The surface covered by this nanobody, on a DUF72 domain-containing protein from Actinomycetota, combined tyrosines and asparagines with several arginines and a few acidic side chains. All structures and binding outcomes described here were computed, and none was measured.

Target sequence: MVATTASVTGAYVGTSGFSYPSWRGGFYPAEAKPKEFLERYAEALPSVELNNSFYRLPSEAQFESWAARTPTEFKFAVKMSRQITHGGRFDLIPTFCERTRILGERLGPIRLQFPENRQRDDGMLRLVLDSLDPELEYAFDLRHESWDSAPVPVRVNSVDADASFRYLRFRDPPYDDDALEALADRIRPLLAEGIRVYAYFKHEDEPSAPQYAKQLLELLR

Starting nanobody: QVQLQESGGGLVQAGGSLRLSCAASGRIFDSYVIGWFRQAPGKEREFVAAIILGDGSTNYADSVKGRFTISRDNAKNTVYLQMNSLKPEDTAVYYCAAADINSDDGKYSYWGQGTQVTVSS

Modelled complex:
């Protein structure tokens, strides 16, 4: 019998990335090979935030492999490539979106992170929004304060949205029991309203992040 | 806590080849990307190529595709940039840099000192 992933309807909790050899002997078996990591990760957790897509657009074959190696219910959040968000190649948005659709039911939100020093530019935002595939879900990671009042559909780490999902990133380890309970308190009302929540813990060399994710899922049951 | 040292720069005739090396030490993980950047006098630093250490996937600037190849030697913690069919426009100081692909800002946090490449016509 395969180990059962902790499951909470509408809660897609996991880590930023999964492919970490330093997690051998803890989260992964001591002798696990990198080619085995995704399947083993998906046995324990229902979702992962993919960030390697920032550095290159994954091939069709790579997306097909990720889909084949995970249960249908598993969700991949996918970071949009830097040549789009940082390099201004907005003409590549349709190709990026088309490739992520290979994940099918496994596709979670696409996260768009703009440079920390990028000031608000409503013309750029309109062009980006017009280029996005309207059938997919997007979370905007806007770091410069000039964006604070900008009308984006979902803002990373904001629970204040008119959307059917929220996107949370937890970047301040360590998380003790009280901290995890506080995170659960933020999430429970959203789940009760039927809002899906995608939430990802920062990678650490120690396999703490996947343990935090498991504990949070238990608290959300 | 990552240290990077470039080598292999020099003077070469147009059409020639050079191989740059980036030796990495310290806590290097499979989640790291190693990239090459270059800066010509009076110009902004520009991306050249990158390799993700965990899966070996690569990415190239359009200006170098087909001419440059990035690779790694797993045993020596070294990343190479093979530069073929060099042009005078490739003249620059070349830097290697490292980033964690999961960092919040997507920035290359560690930089080497640079190595000069000069391509004469």
């Amino acid at each position: 019998m395969v180990a059962t992933t902790a499951s909470v309807t509408g809660a897609y909790v996991g880590t930023s990335g999964f492919s970490y050899p330093s997690w051998r002997g803890g989260f992964y078996p001591a002798e696990a090979k990198p080619k085995e990591f995704l399947e083993r990760y998906a046995e324990a957790l229902p979702s992962v935030e993919l960030n390697n897509s920032f550095y290159r657009l994954p091939s069709e074959a790579q997306f097909e492999s990720w889909a084949a190696r995970t249960p249908t219910e598993f969700k991949f959040a996918v970071k949009m490539s830097r040549q789009i968000t940082h390099g201004g190649r907005f003409d590549l948005i349709p190709t990026f979106c088309e490739r992520t659709r290979i994940l099918g039911e496994r596709l979670g939100p696409i996260r768009l992170q703009f440079p920390e020093n990028r000031q608000r530019d409503d013309g750029m935002l309109r062009l980006v929004l017009d280029s996005l595939d309207p059938e997919l879900e997007y979370a905007f990671d806007l770091r410069h304060e000039s964006w604070d009042s900008a009308p984006v559909p979902v803002r990373v780490n904001s629970v204040d949205a008119d959307a059917s999902f929220r996107y949370l990133r937890f970047r301040d380890p360590p998380y003790d029991d009280d901290a995890l309970e506080a995170l659960a308190d933020r999430i429970r009302p959203l789940l009760a309203e039927g809002i899906r929540v995608y939430a990802y813990f920062k990678h650490e060399d120690e396999p703490s992040a996947p343990q935090y994710a498991k504990q949070l899922l238990e608290l959300l049951r | 806590q990552v240290q990077l040292q470039e080598s292999g720069g020099g003077l070469v005739q147009a059409g020639g080849s050079l191989r740059l090396s980036c030796a990495a030490s310290g806590r290097i993980f499979d989640s790291y990307v190693i990239g090459w950047f270059r800066q010509a006098p009076g110009k902004e630093r520009e991306f050249v190529a990158a390799i993700i250490l965990g899966d070996g996937s690569t990415n190239y600037a359009d200006s170098v595709k087909g001419r440059f190849t990035i690779s790694r030697d797993n045993a020596k913690n070294t990343v190479y940039l093979q530069m073929n069919s060099l042009k005078p426009e490739d003249t620059a100081v070349y830097y290697c840099a490292a980033a964690d692909i999961n960092s919040d800002d997507g920035k290359y946090s560690y930089w080497g000192q640079g190595t000069q490449v000069t391509v004469s016509s």

Residues were numbered sequentially along each chain, without an antibody scheme. Each design was made from, and compared with, the parent sequence, meaning the best one up to that point.

S31→L replaced a CDR1 serine that only grazed target Y20. Modelled in complex with the target, the variant seemed no different as a binder and was not kept. Leucine lay against target Y20 and H203, and contacts formed elsewhere, but the loss of binder K107's salt bridge to target E116 may have offset them.

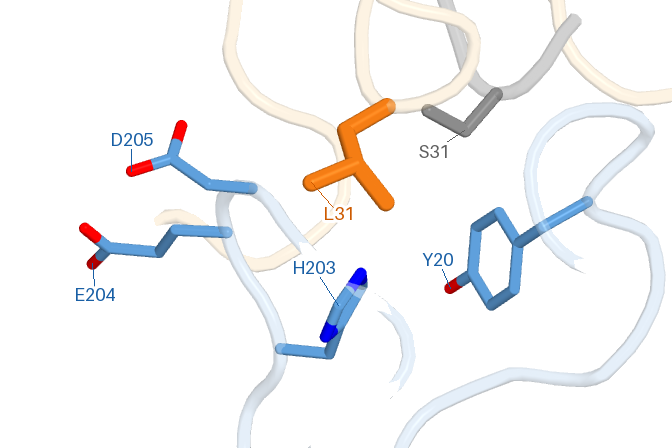
S31→L, with the old side chain gray, the new one orange, and target Y20, H203, E204 and D205 blue. These views use one predicted model apiece and draw its polar contacts as dashes; the description keeps to bonds found in a majority of the models.

Y108→R exchanged a CDR3 tyrosine that rested against target Y55. The predicted effect on binding was detrimental. The variant could not be placed reliably, perhaps because a flexible, charged side chain was a poor substitute for ring-to-ring packing.

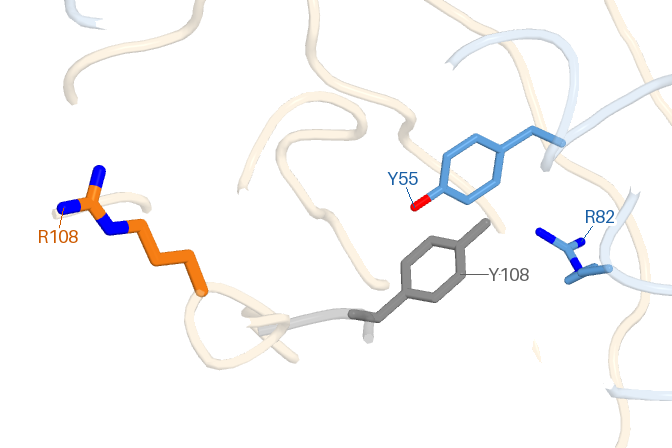
Y108→R superimposed on the parent's pose, with target Y55 and R82.

S103→Q lengthened a CDR3 residue that had no consistent partner on the target. The mutation was computed to be neutral for binding and was set aside. Glutamine found no partner either, although binder N102 gained packing with target H203, and binder D104 with target R143.

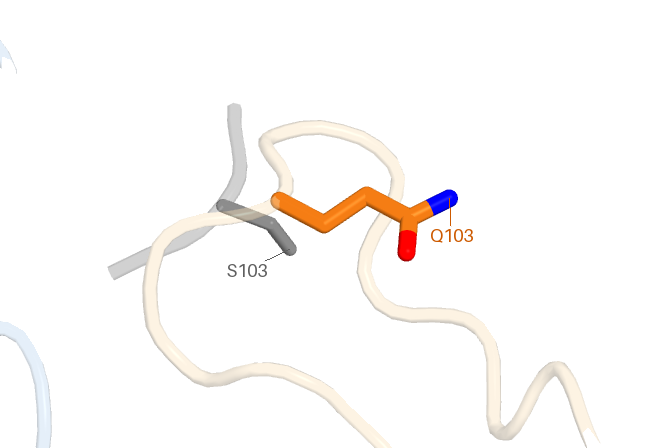
S103→Q, with no target residue near enough to show.

N102→I removed a CDR3 amide that hydrogen-bonded to target Y20 and N51, at a position that also had a backbone hydrogen bond with target R171. Compared with the parent sequence, it was predicted to reduce affinity. No dependable pose emerged, plausibly because isoleucine's side chain could neither donate nor accept hydrogen bonds.

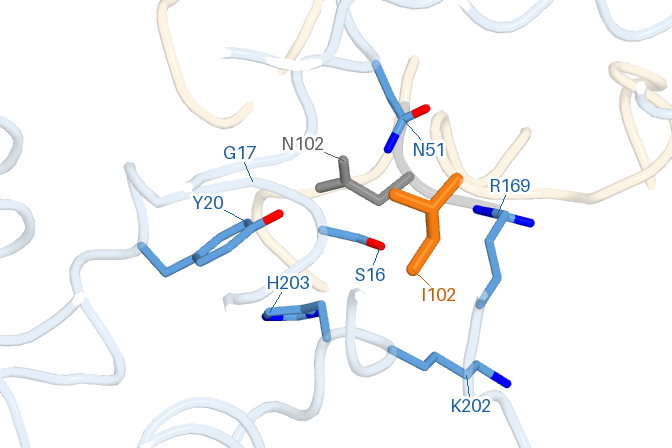
N102→I among target residues including S16, Y20, N51 and R169.

I101→S shrank a CDR3 side chain nestled against target N52 and Y55. The variant's predicted binding paralleled that of the parent sequence, so isoleucine stayed. Serine kept both contacts and added a backbone-to-backbone hydrogen bond with target N52, while other bonds came and went. Hydrophobic bulk appeared dispensable here.

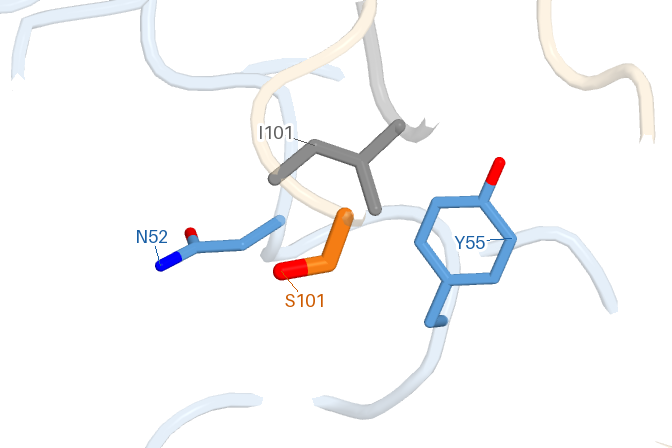
I101→S beside target N52 and Y55.

D55→G stripped the side chain from a CDR2 aspartate with no persistent target contact. In the model, this variant appeared a far weaker binder. It had no trustworthy pose, and the parent's contacts did not explain why. Glycine may have loosened the loop or removed an attraction to nearby target R56.

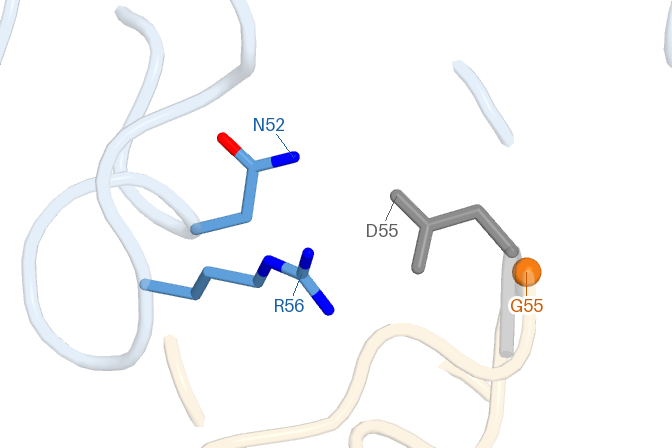
D55→G near target N52 and R56.

D100→E extended a CDR3 acid that brushed target Y55. The computed effect on binding was favorable, and E100 entered the parent sequence. Glutamate made only glancing contact with target Y55 and H203, too little to explain the gain, though its longer reach may have helped.

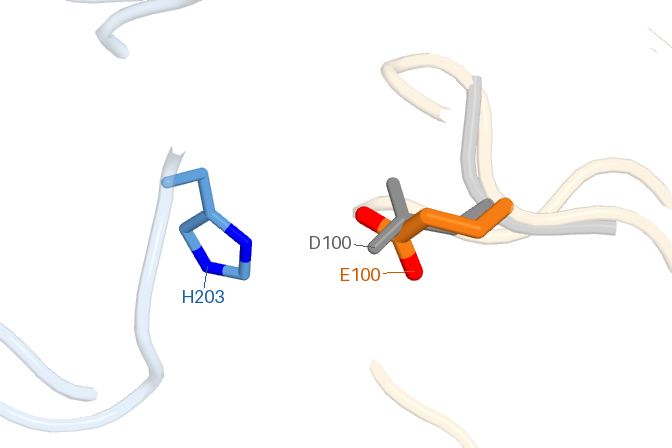
D100→E beside target H203.

D104→Y replaced a CDR3 aspartate that formed salt bridges with target R169 and R171 and backbone hydrogen bonds with target Q113 and R143. The prediction was strongly unfavorable for binding. No reliable complex resulted, probably because a bulky, neutral ring left the arginines without their countercharge.

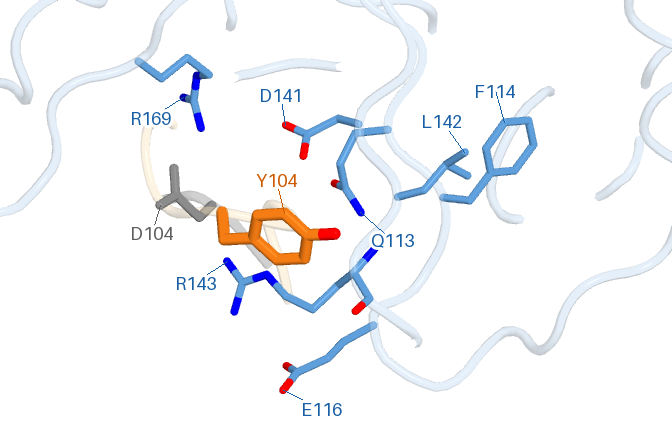
D104→Y with target residues including Q113, E116, R143 and R169.

S57→W enlarged a CDR2 serine that touched and hydrogen-bonded to target R56. Relative to the parent sequence, it was expected to lower affinity. Tryptophan spread across target R56, P58 and Q62 but lost the hydrogen bond, and the broader contact apparently did not compensate.

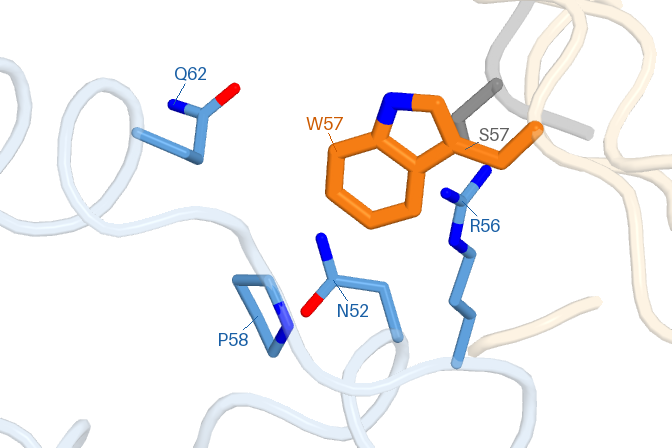
S57→W with target N52, R56, P58 and Q62.

D104→W again changed the aspartate paired with target R169 and R171. The variant's modelled binding fell far short of the parent sequence's. Its placement was uncertain, as with tyrosine, and lost charge, added bulk or both could have been responsible.

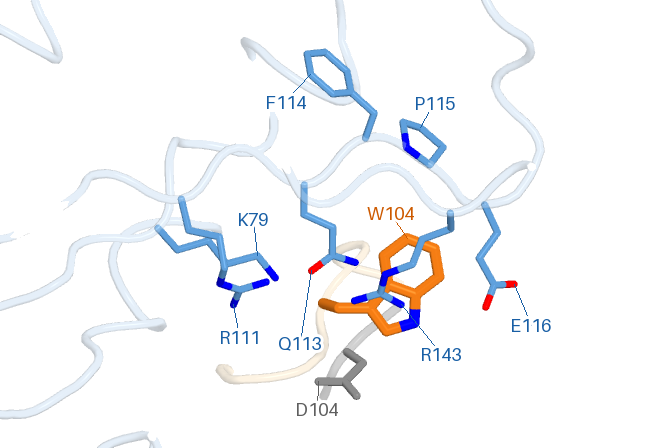
D104→W overlaid on the parent's pose, with target residues including K79, Q113, E116 and R143.

D105→W altered the neighboring aspartate, which lightly touched target Q113 and E116. Modelled with the target, it looked a much weaker binder. No pose could be trusted, but the large indole may have crowded this part of CDR3.

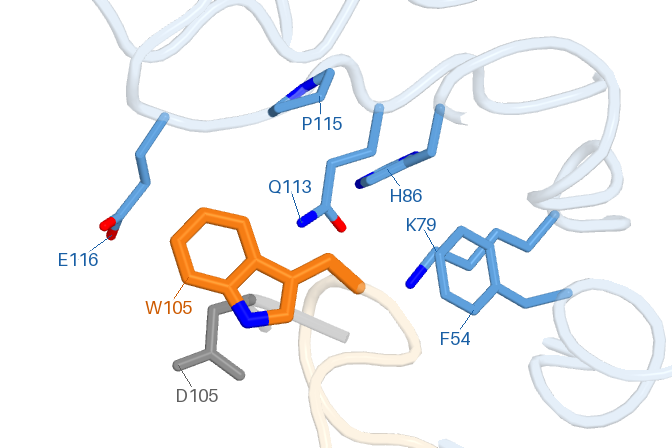
D105→W overlaid on the parent's pose, with target residues including F54, H86, Q113 and E116.

Y108→N put a small amide in place of the ring lying against target Y55. The predicted effect on binding was severely detrimental. As with arginine, the complex was poorly defined, which supported the idea that aromatic packing mattered here.

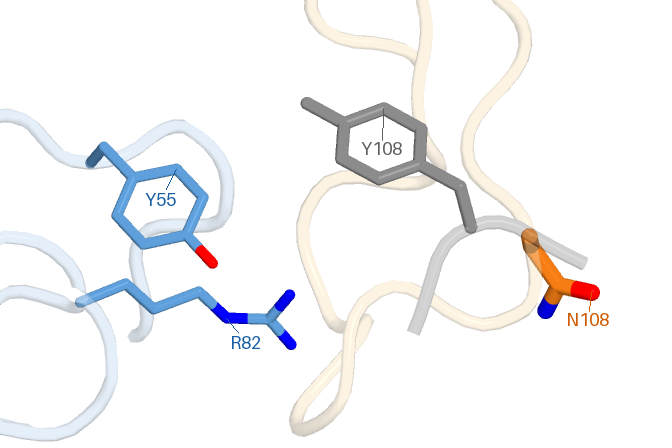
Y108→N near target Y55 and R82.

D105→H revisited the aspartate that skimmed target Q113 and E116. It was computed to be unfavorable for binding. Histidine only brushed those residues and target H86. Binder N59 gained contact with target R56, while binder G106 lost its backbone hydrogen bond to target Y55. A ring may have disturbed the loop enough to outweigh any relief from removing a like charge near target E116.

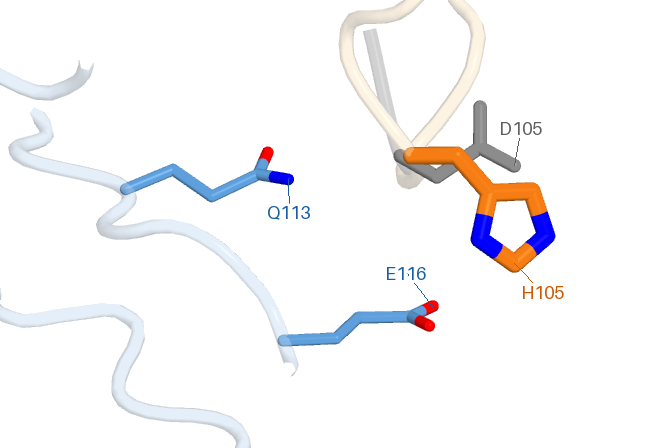
D105→H beside target Q113 and E116.

G106→N added a side chain to the CDR3 glycine whose backbone bonded to target Y55. Against the parent sequence, it was predicted to weaken affinity. Asparagine packed against target F54 and hydrogen-bonded to target K79 and Q113, but the original bond disappeared, suggesting that the loop shape allowed by glycine was worth more.

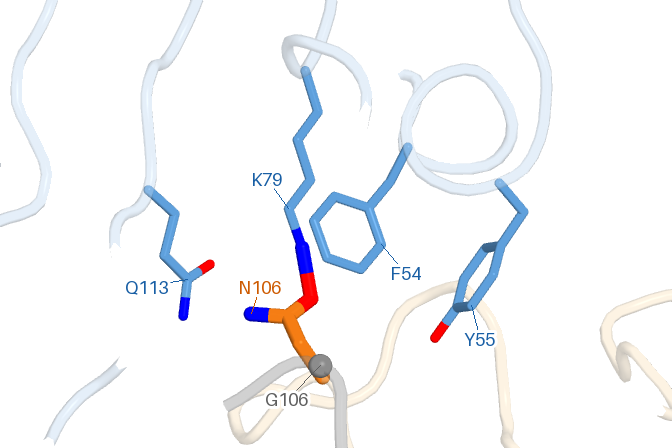
G106→N among target F54, Y55, K79 and Q113.

E100→L swapped the glutamate that grazed target Y55 and H203 for a hydrophobic residue. In predicted binding, the variant greatly underperformed the parent sequence. It gave no credible pose. With aspartate workable and glutamate better, the position seemed to prefer an acidic, or at least polar, group.

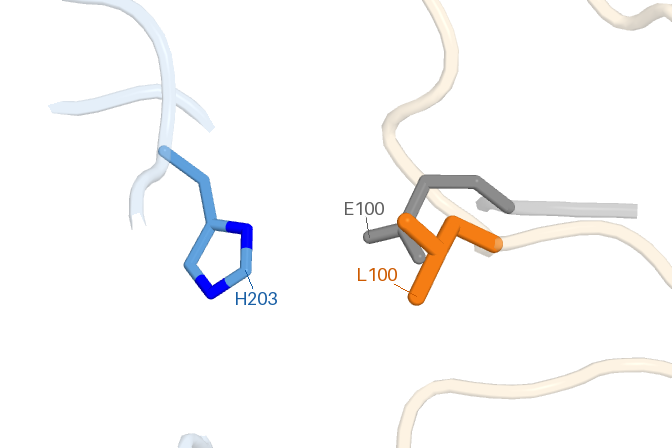
E100→L beside target H203.

S31→N changed the CDR1 serine that by then packed against target Y20. The modelled variant appeared a far stronger binder and became the parent sequence. Asparagine kept that packing, and the gains lay elsewhere: binder I52 met target R56, binder N59 hydrogen-bonded to the backbone of target Y55, and binder E100 to target H203. Binder F29 lost contact with target D205. The amide may have helped the loops settle, although leucine had been tried before E100 was present, so the two were not directly comparable.

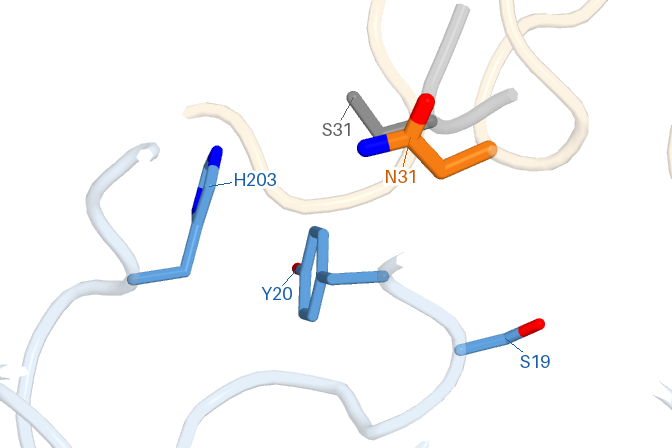
S31→N with target S19, Y20 and H203.

F29→D placed an acid at a CDR1 position that now lacked any stable target contact. The predicted effect on binding was favorable, and the mutation was kept. Aspartate had no lasting partner either, and binder E100 lost its packing against target H203 while keeping the hydrogen bond. These contacts did not account for the improvement.

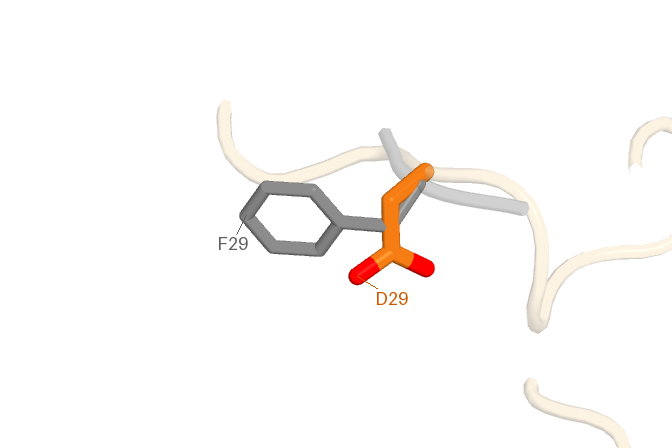
F29→D, with no target residue within drawing range.

The best design overall was F29→D/S31→N/D100→E, which had a confidently modelled interface and was predicted to bind far better than the starting nanobody.

Final sequence: QVQLQESGGGLVQAGGSLRLSCAASGRIDDNYVIGWFRQAPGKEREFVAAIILGDGSTNYADSVKGRFTISRDNAKNTVYLQMNSLKPEDTAVYYCAAAEINSDDGKYSYWGQGTQVTVSS

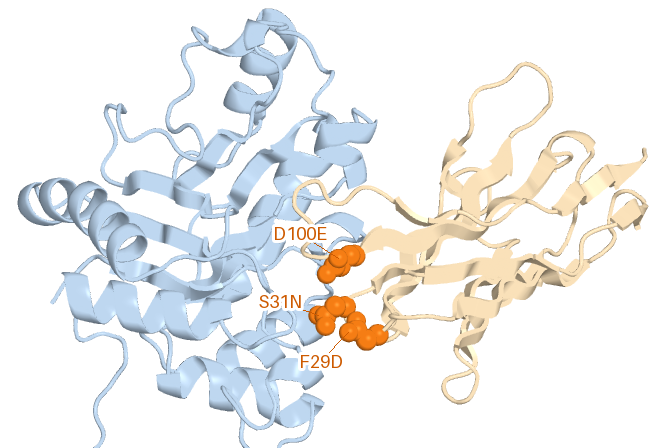
The whole final complex, with the target pale blue, the binder pale orange and the side chains of F29→D/S31→N/D100→E as orange spheres.

The predictions favored an interface carried mainly by CDR3. On the binder, that meant a compact acid at 104 facing target R143, R169 and R171, a hydrogen-bonding amide at 102 for target Y20 and N51, and both glycine at 106 and an aromatic ring at 108 against target Y55. Glutamate was preferred at binder position 100, within reach of target H203. In CDR2, the small polar residues D55 and S57 were favored, and in the final model they held target R56 through a salt bridge and a hydrogen bond. In CDR1, the preference was for asparagine at 31, beside target S19 and Y20, and for aspartate over phenylalanine at 29. Binder positions 101 and 103 each tolerated the one polar replacement tried.

The predictions argued against rings at binder positions 57, 104 and 105, aliphatic side chains at 100 and 102, glycine at 55, and loss of the tyrosine at 108. At 57 and 106, they favored keeping an existing hydrogen bond over trading it for the wider contacts of a larger side chain.